Target, large ribosomal subunit protein uL29 from Chloroflexota: MKAHDVWEMTPEEIQNRLDDAHAEFFNLRFQFSTGQMRNSARLGQMRREIARLNTILRAKQLQQTQRQGTE

Starting binder, a nanobody (VHH): QVKLEESGGGSVQTGGSLRLTCAASGRSFSDYAMGWFRQAPGKEREFVSGIRYFSDSTGYADSVKGRFTISRDNAKNTVDLQMNSLKPEDTAIYYCAAALYFLALKRPSAIKYWGQGTQVTVSS

Structure prediction before any mutation:
Amino acid sequence: MKAHDVWEMTPEEIQNRLDDAHAEFFNLRFQFSTGQMRNSARLGQMRREIARLNTILRAKQLQQTQRQGTE
Amino acid sequence: QVKLEESGGGSVQTGGSLRLTCAASGRSFSDYAMGWFRQAPGKEREFVSGIRYFSDSTGYADSVKGRFTISRDNAKNTVDLQMNSLKPEDTAIYYCAAALYFLALKRPSAIKYWGQGTQVTVSS
């Protein structure tokens, strides 16, 4: 998912998608290590997706804290 | 931003088969978990089948396991539901759904996009 599309998601949606990605990544790593999957490109794509989700989730959480912290 | 159109519905006798197709238009079909739901008259919309966006692994309601098969084609932006050994109890409006994460398919209120529905009628 491109960064633009992730920015349109709520923090809750991002977190739920991130949880899915972690579970899927674990399964794909196991499949690769046992020879059931020959193409590691899926692992790289998923690793980049996880990194992107984490980065944008953190940025949105900071925005929420700044808005709520107005004194 | 994503439009979903179901096709392949119709009438069939008990024991027959139908293949539903959901065609997606708009952004990045491959980014969504996809699913099929159904709603019989007087009943709530219920999960039928879903397919993940990363691994293409699938899930099925107990009532359809072994009879229905979900598949996706990211090159064509389609999701299919092959329905075999149809029973009168399978009579319903079938809806395609797109979700940002697979577990949203357990909660209709968390679905991002819905199709318009296609009628499936199974006669005895």

The site is mostly helical and rich in charged residues. It runs from the target's N-terminus (M1, H4, D5, M9) through E13, N16, R17, D20, A21 and E24, and takes in R42, M46 and E49 further along the chain. Numbering is sequential along each chain, not by an antibody scheme.

All structures and outcomes here are model predictions, not experimental results. Each variant is compared with the parent sequence, the best design so far, and its substitutions carry forward only where stated. Substitutions always refer to the binder.

## F54Y+F102I

In CDR2, F54 lies against target A21, E24, M46 and E49. In CDR3, F102 hydrogen-bonds to target D20 through its backbone. F54Y+F102I is expected to strengthen the complex, and becomes the parent sequence.

Y54 trades that packing for hydrogen bonds to target R17 and the M1 backbone. I102 keeps the backbone bond and also packs against D20, while binder S28 and Y53 gain hydrogen bonds to target D5 and D20, respectively. Either substitution could account for the gain.

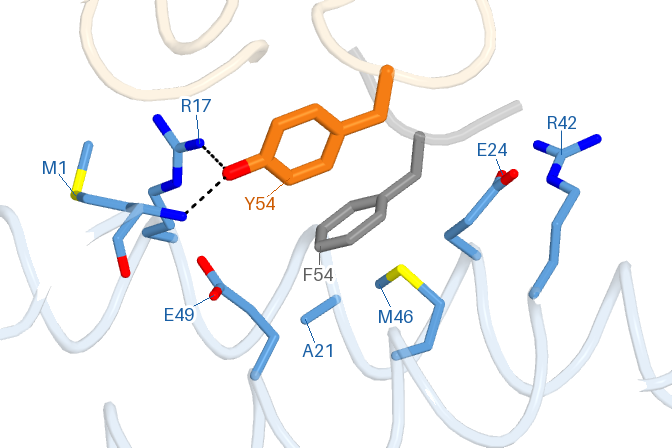
F54Y, with the old side chain in gray, the new one in orange, and target residues including M1, R17, A21 and M46 in blue. Dashes in these pictures mark polar contacts in a single prediction; only those that persist from model to model count as bonds in the text.

## Y53F+Y54D

Y53 rests on target R17 and D20 and hydrogen-bonds to D20; Y54 bonds to target M1 and R17. Should the binder carry Y53F+Y54D, its predicted affinity falls sharply.

The pose shifts. F53 packs more widely but has no hydroxyl for D20, and D54 sits beside target E24, where like charges probably repel.

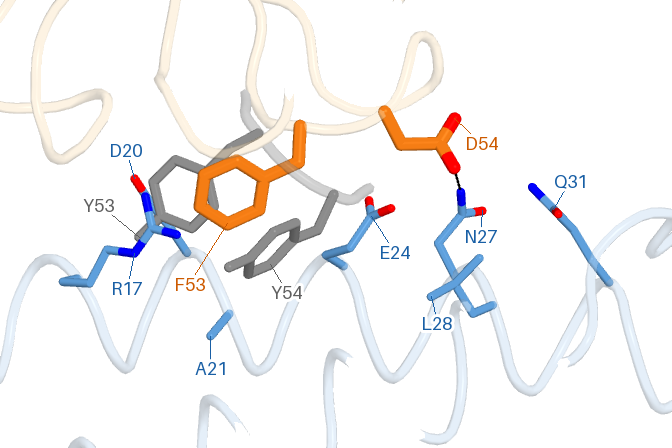
Y53F+Y54D near target R17, D20, A21 and E24, with the old binder laid onto the new pose.

## D31V+Y53K

D31, in CDR1, touches target M1, lies near the like-charged D5 and bonds to R17 through its backbone. Y53 contacts target R17 and D20. D31V+Y53K greatly weakens predicted binding.

No reliable pose emerges, so any reason is tentative. Lysine may be a poor neighbor for target R17, and valine removes a polar group from charged surroundings.

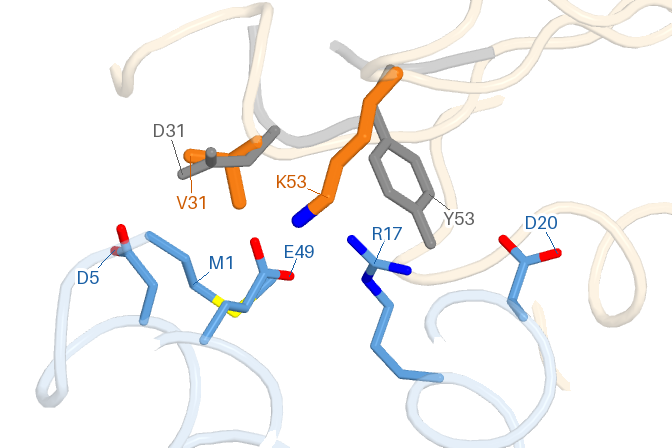
D31V+Y53K with target M1, D5, R17 and D20.

## S28D+I102F

S28 hydrogen-bonds to target D5, and I102 packs against target D20. The S28D+I102F variant is predicted to bind worse.

D28 finds no stable contact, plausibly because D5 is also acidic. F102 keeps the backbone bond to D20 but not the packing, and binder Y54 loses its hydrogen bonds.

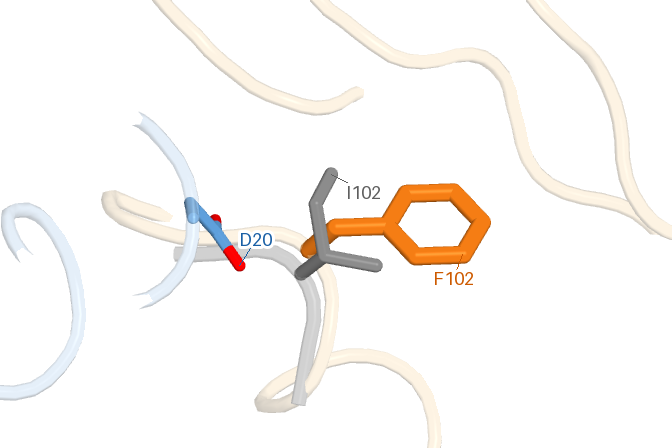
I102F beside target D20.

## Y101L+K112H

In CDR3, Y101 lies on target E13 and N16, and K112 forms a salt bridge with E13. The predicted effect of Y101L+K112H is a severe impairment.

The binder cannot be placed with confidence. Leucine lacks the flat ring and histidine is mostly uncharged, so both may loosen the hold around target E13.

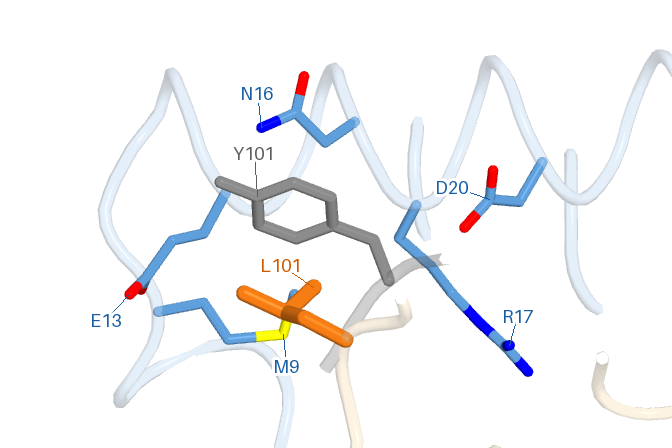
Y101L among target M9, E13, N16, R17 and D20.

## Y53Q+I102A

Y53 and I102 both pack on target D20, and Y53 also covers R17. Y53Q+I102A is expected to weaken the complex.

Q53 and the A102 backbone still hydrogen-bond to D20, but the packing at both positions is gone. This suggests that hydrogen bonds alone are not enough here.

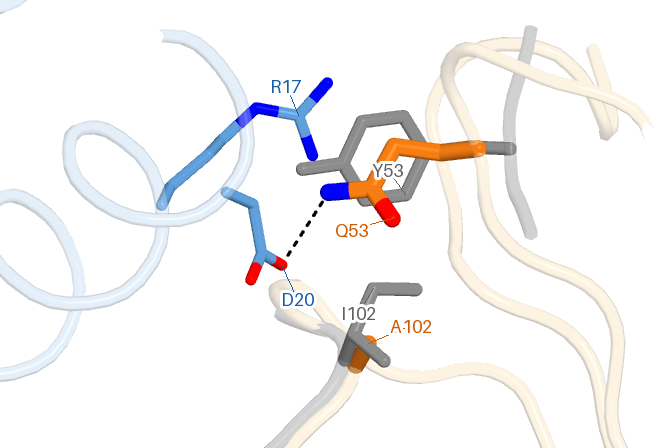
Y53Q+I102A with target R17 and D20.

## R27N+I102Y

R27, in CDR1, forms a salt bridge with target D5, though it also lies near the positive K2. I102 sits against target D20. With R27N+I102Y, modelled affinity falls.

N27 makes no lasting contact, and Y102 retains only the backbone bond. The lost charge pair and the lost packing are both plausible causes.

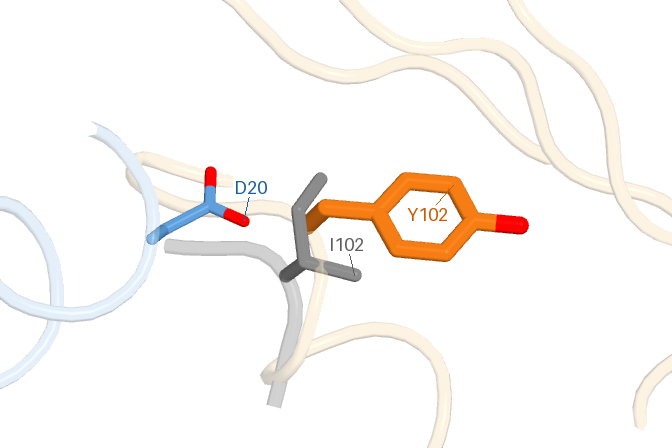
I102Y beside target D20.

## I102F+L103A

I102 packs on target D20, while L103 only grazes target N16 and D20. I102F+L103A weakens predicted binding.

A103 remains peripheral, and F102 again keeps just its backbone bond. The ring may fit less well than isoleucine, although binder S28, Y54 and K112 also lose polar contacts.

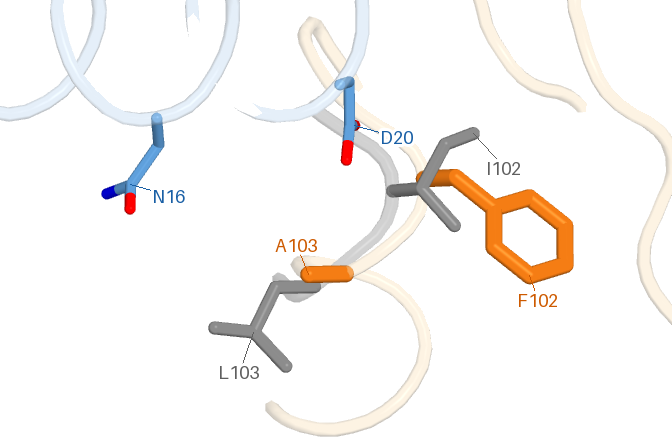
I102F+L103A with target N16 and D20.

## D31N+I102F

D31 lies close to target D5 and contacts M1 and R17; I102 packs on target D20. The D31N+I102F variant is predicted to bind far worse.

N31 turns the like-charge encounter with D5 into a hydrogen bond, which looks favorable. F102 loses its packing, and binder Y101 no longer packs on target E13. These contacts do not readily explain so large a drop, though the charge of D31 may matter near target R17.

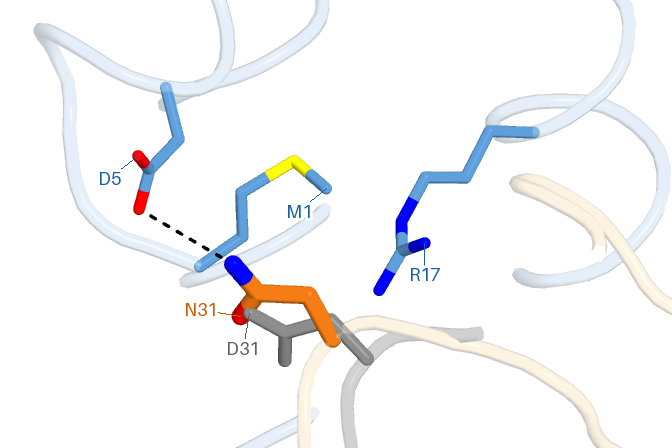
D31N with target M1, D5 and R17.

## R27T+Y101R

R27 pairs with target D5, and Y101 rests on target E13 and N16. For R27T+Y101R, the prediction is a major impairment.

No dependable pose is found. Threonine cannot form the salt bridge, and arginine, though complementary to nearby acids, may not replace the packing of a ring.

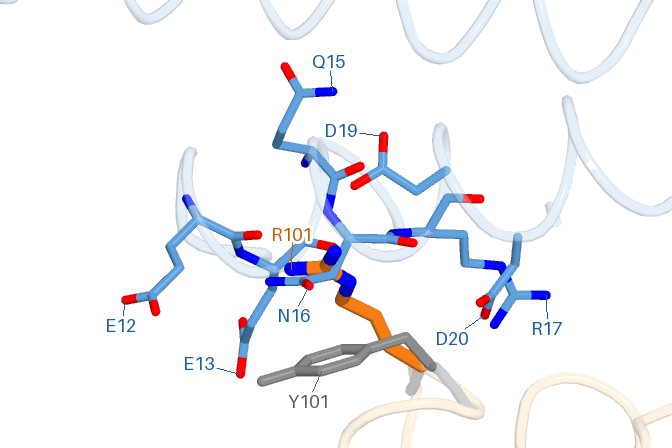
Y101R near target E13, N16, R17 and D20, with the variant laid onto the earlier design's pose.

## R52G+L103A

R52, in CDR2, only brushes target D20 and E24, and L103 is similarly marginal at target N16 and D20. R52G+L103A is expected to weaken the complex.

G52 has no stable contact and A103 hardly any. Binder Y54 loses its hydrogen bonds, and binder D56 comes near the like-charged target E24, so the cost may be indirect.

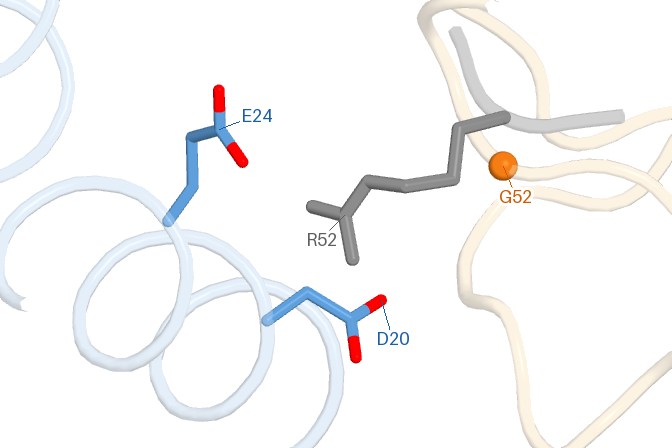
R52G with target D20 and E24.

## R27Y+I102F

R27 is salt-bridged to target D5, and I102 lies against target D20. Should the binder carry R27Y+I102F, its computed affinity drops.

Y27 does not settle on the target, F102 keeps only the backbone bond, and binder Y53 loses its hydrogen bond to D20. A weaker hold on both target aspartates is a likely reason.

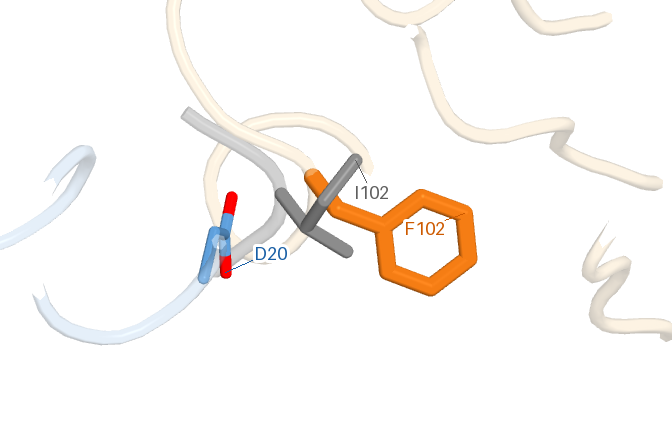
I102F next to target D20.

## S28E+Y54F

S28 hydrogen-bonds to target D5, and Y54 to target R17 and the M1 backbone. S28E+Y54F weakens predicted binding.

F54 packs against target D20, A21, E24, M46 and E49, and its backbone bonds to R42. E28 scarcely reaches D5, and binder K112 loses its salt bridge. An acid near D5 may be the liability, as with D28.

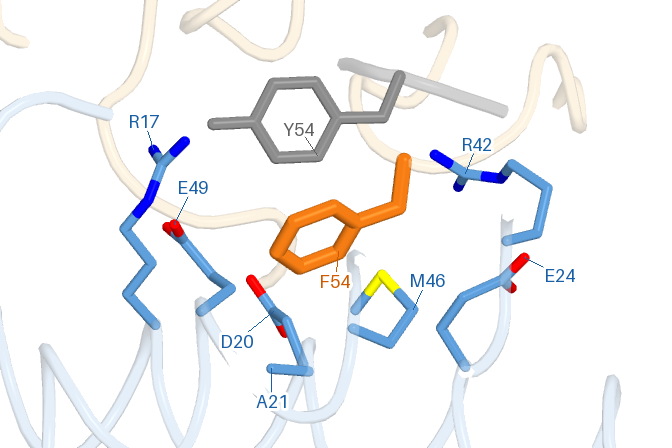
Y54F among target D20, A21, E24, R42, M46 and E49.

## R52G+Y54F

R52 sits at the fringe of target D20 and E24, while Y54 bonds to target M1 and R17. The R52G+Y54F variant is predicted to bind better, and becomes the parent sequence.

G52 makes no steady contact. F54 packs on the same patch around target A21 and M46 as in the previous variant, and the polar contacts of binder S28 and K112 lapse. Each substitution fared worse with a different partner, so neither earns the credit alone. Glycine may give the loop freedom to seat the phenyl ring.

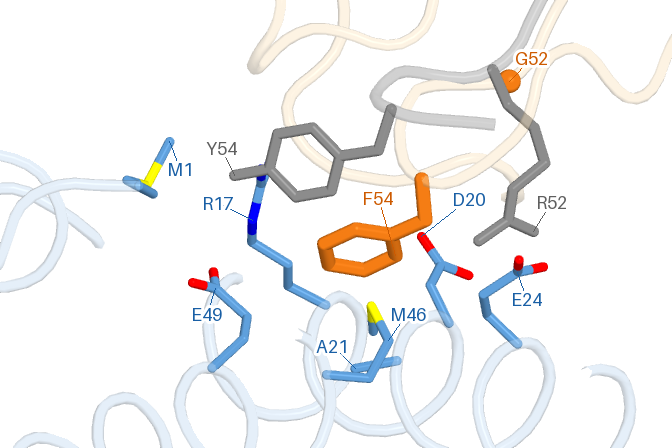
R52G+Y54F with target R17, D20, A21, E24, M46 and E49.

## S28T+L100G

S28 now only skims target D5. L100, in CDR3, packs on target M9 and E13 and bonds to R17 through its backbone. The predicted effect of S28T+L100G is an impairment.

T28 has no stable contact, and G100 keeps only the backbone bond. Losing the nonpolar contact with M9 is the likelier cause, since S28 had little contact to lose.

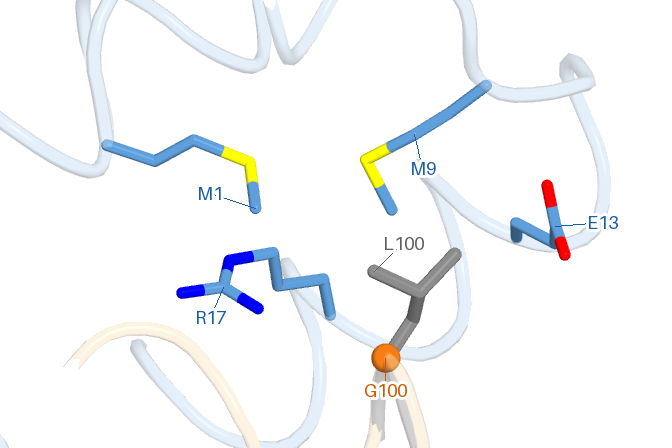
L100G with target M1, M9, E13 and R17.

## F54N+Y101I

F54 covers the patch around target A21 and M46, and Y101 lies on target E13 and N16. F54N+Y101I is expected to weaken the complex greatly.

The pose becomes too uncertain to read. Two aromatic rings go at once, and the smaller replacements probably cannot cover the same surface.

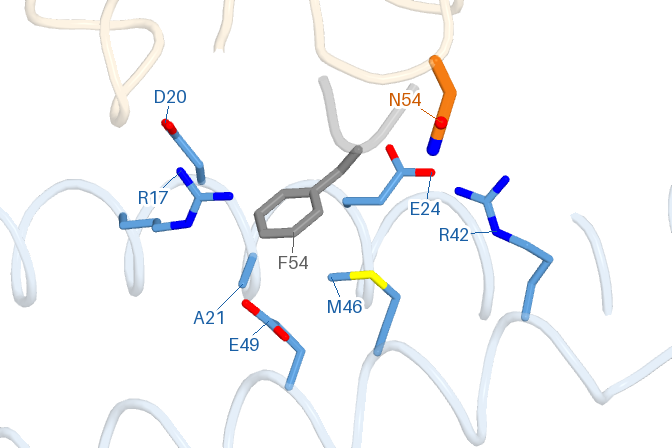
F54N near target A21, E24, M46 and E49, with the variant laid onto the earlier design's pose.

## Y53F+I102F

Y53 packs on target R17 and D20 and hydrogen-bonds to D20, which I102 also packs against. With Y53F+I102F, predicted affinity falls steeply.

F53 keeps the packing but loses the hydrogen bond, while F102 keeps the backbone bond but loses the packing. Binder F54 also leaves D20. Together these suggest that D20 is a central anchor.

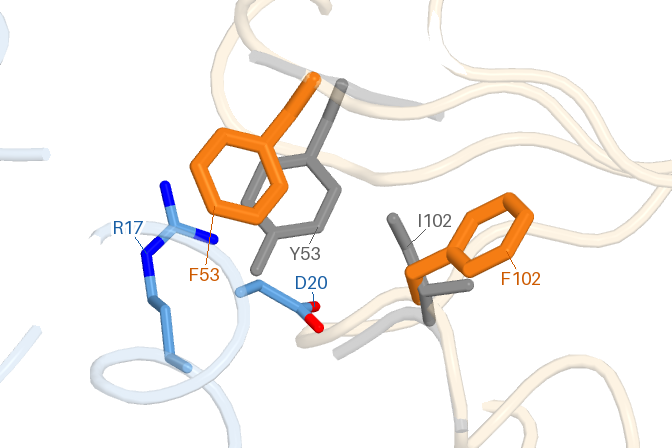
Y53F+I102F with target R17 and D20.

## What the target favors

The best design comes from the R52G+Y54F variant. Because position 54 has returned to phenylalanine, it differs from the start only by R52G+F102I. It is predicted to bind far better than the start, with moderate confidence in the modelled interface.

Final sequence: QVKLEESGGGSVQTGGSLRLTCAASGRSFSDYAMGWFRQAPGKEREFVSGIGYFSDSTGYADSVKGRFTISRDNAKNTVDLQMNSLKPEDTAIYYCAAALYILALKRPSAIKYWGQGTQVTVSS

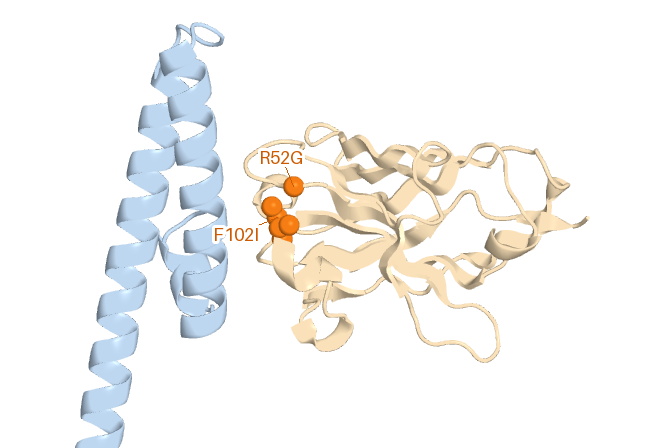
The final complex, with the target in pale blue, the binder in pale orange and the side chains that differ from the start as orange spheres.

No substitution was tested alone, so these preferences are inferences. Around target R17 and D20, the predictions favor tyrosine at binder position 53, which both packs and hydrogen-bonds, and isoleucine at 102, which adds packing to a backbone bond. Position 54 suits an aromatic ring, best of all phenylalanine against target A21 and M46 when paired with glycine at 52. Binder S55 adds a hydrogen bond to target E24.

Toward the target's N-terminus, the predictions favor leucine at 100 against M9, tyrosine at 101 over E13 and N16, and arginine at 27 paired with D5. They also favor aspartate at 31, which forms a salt bridge with target R17 in the final model despite lying near D5.

The predictions argue against acids at binder positions 28 and 54, a ring or alanine at 102, shortening L100 or L103, and replacing Y53 or Y101. Charged as this site is, it appears to want close packing alongside its polar contacts.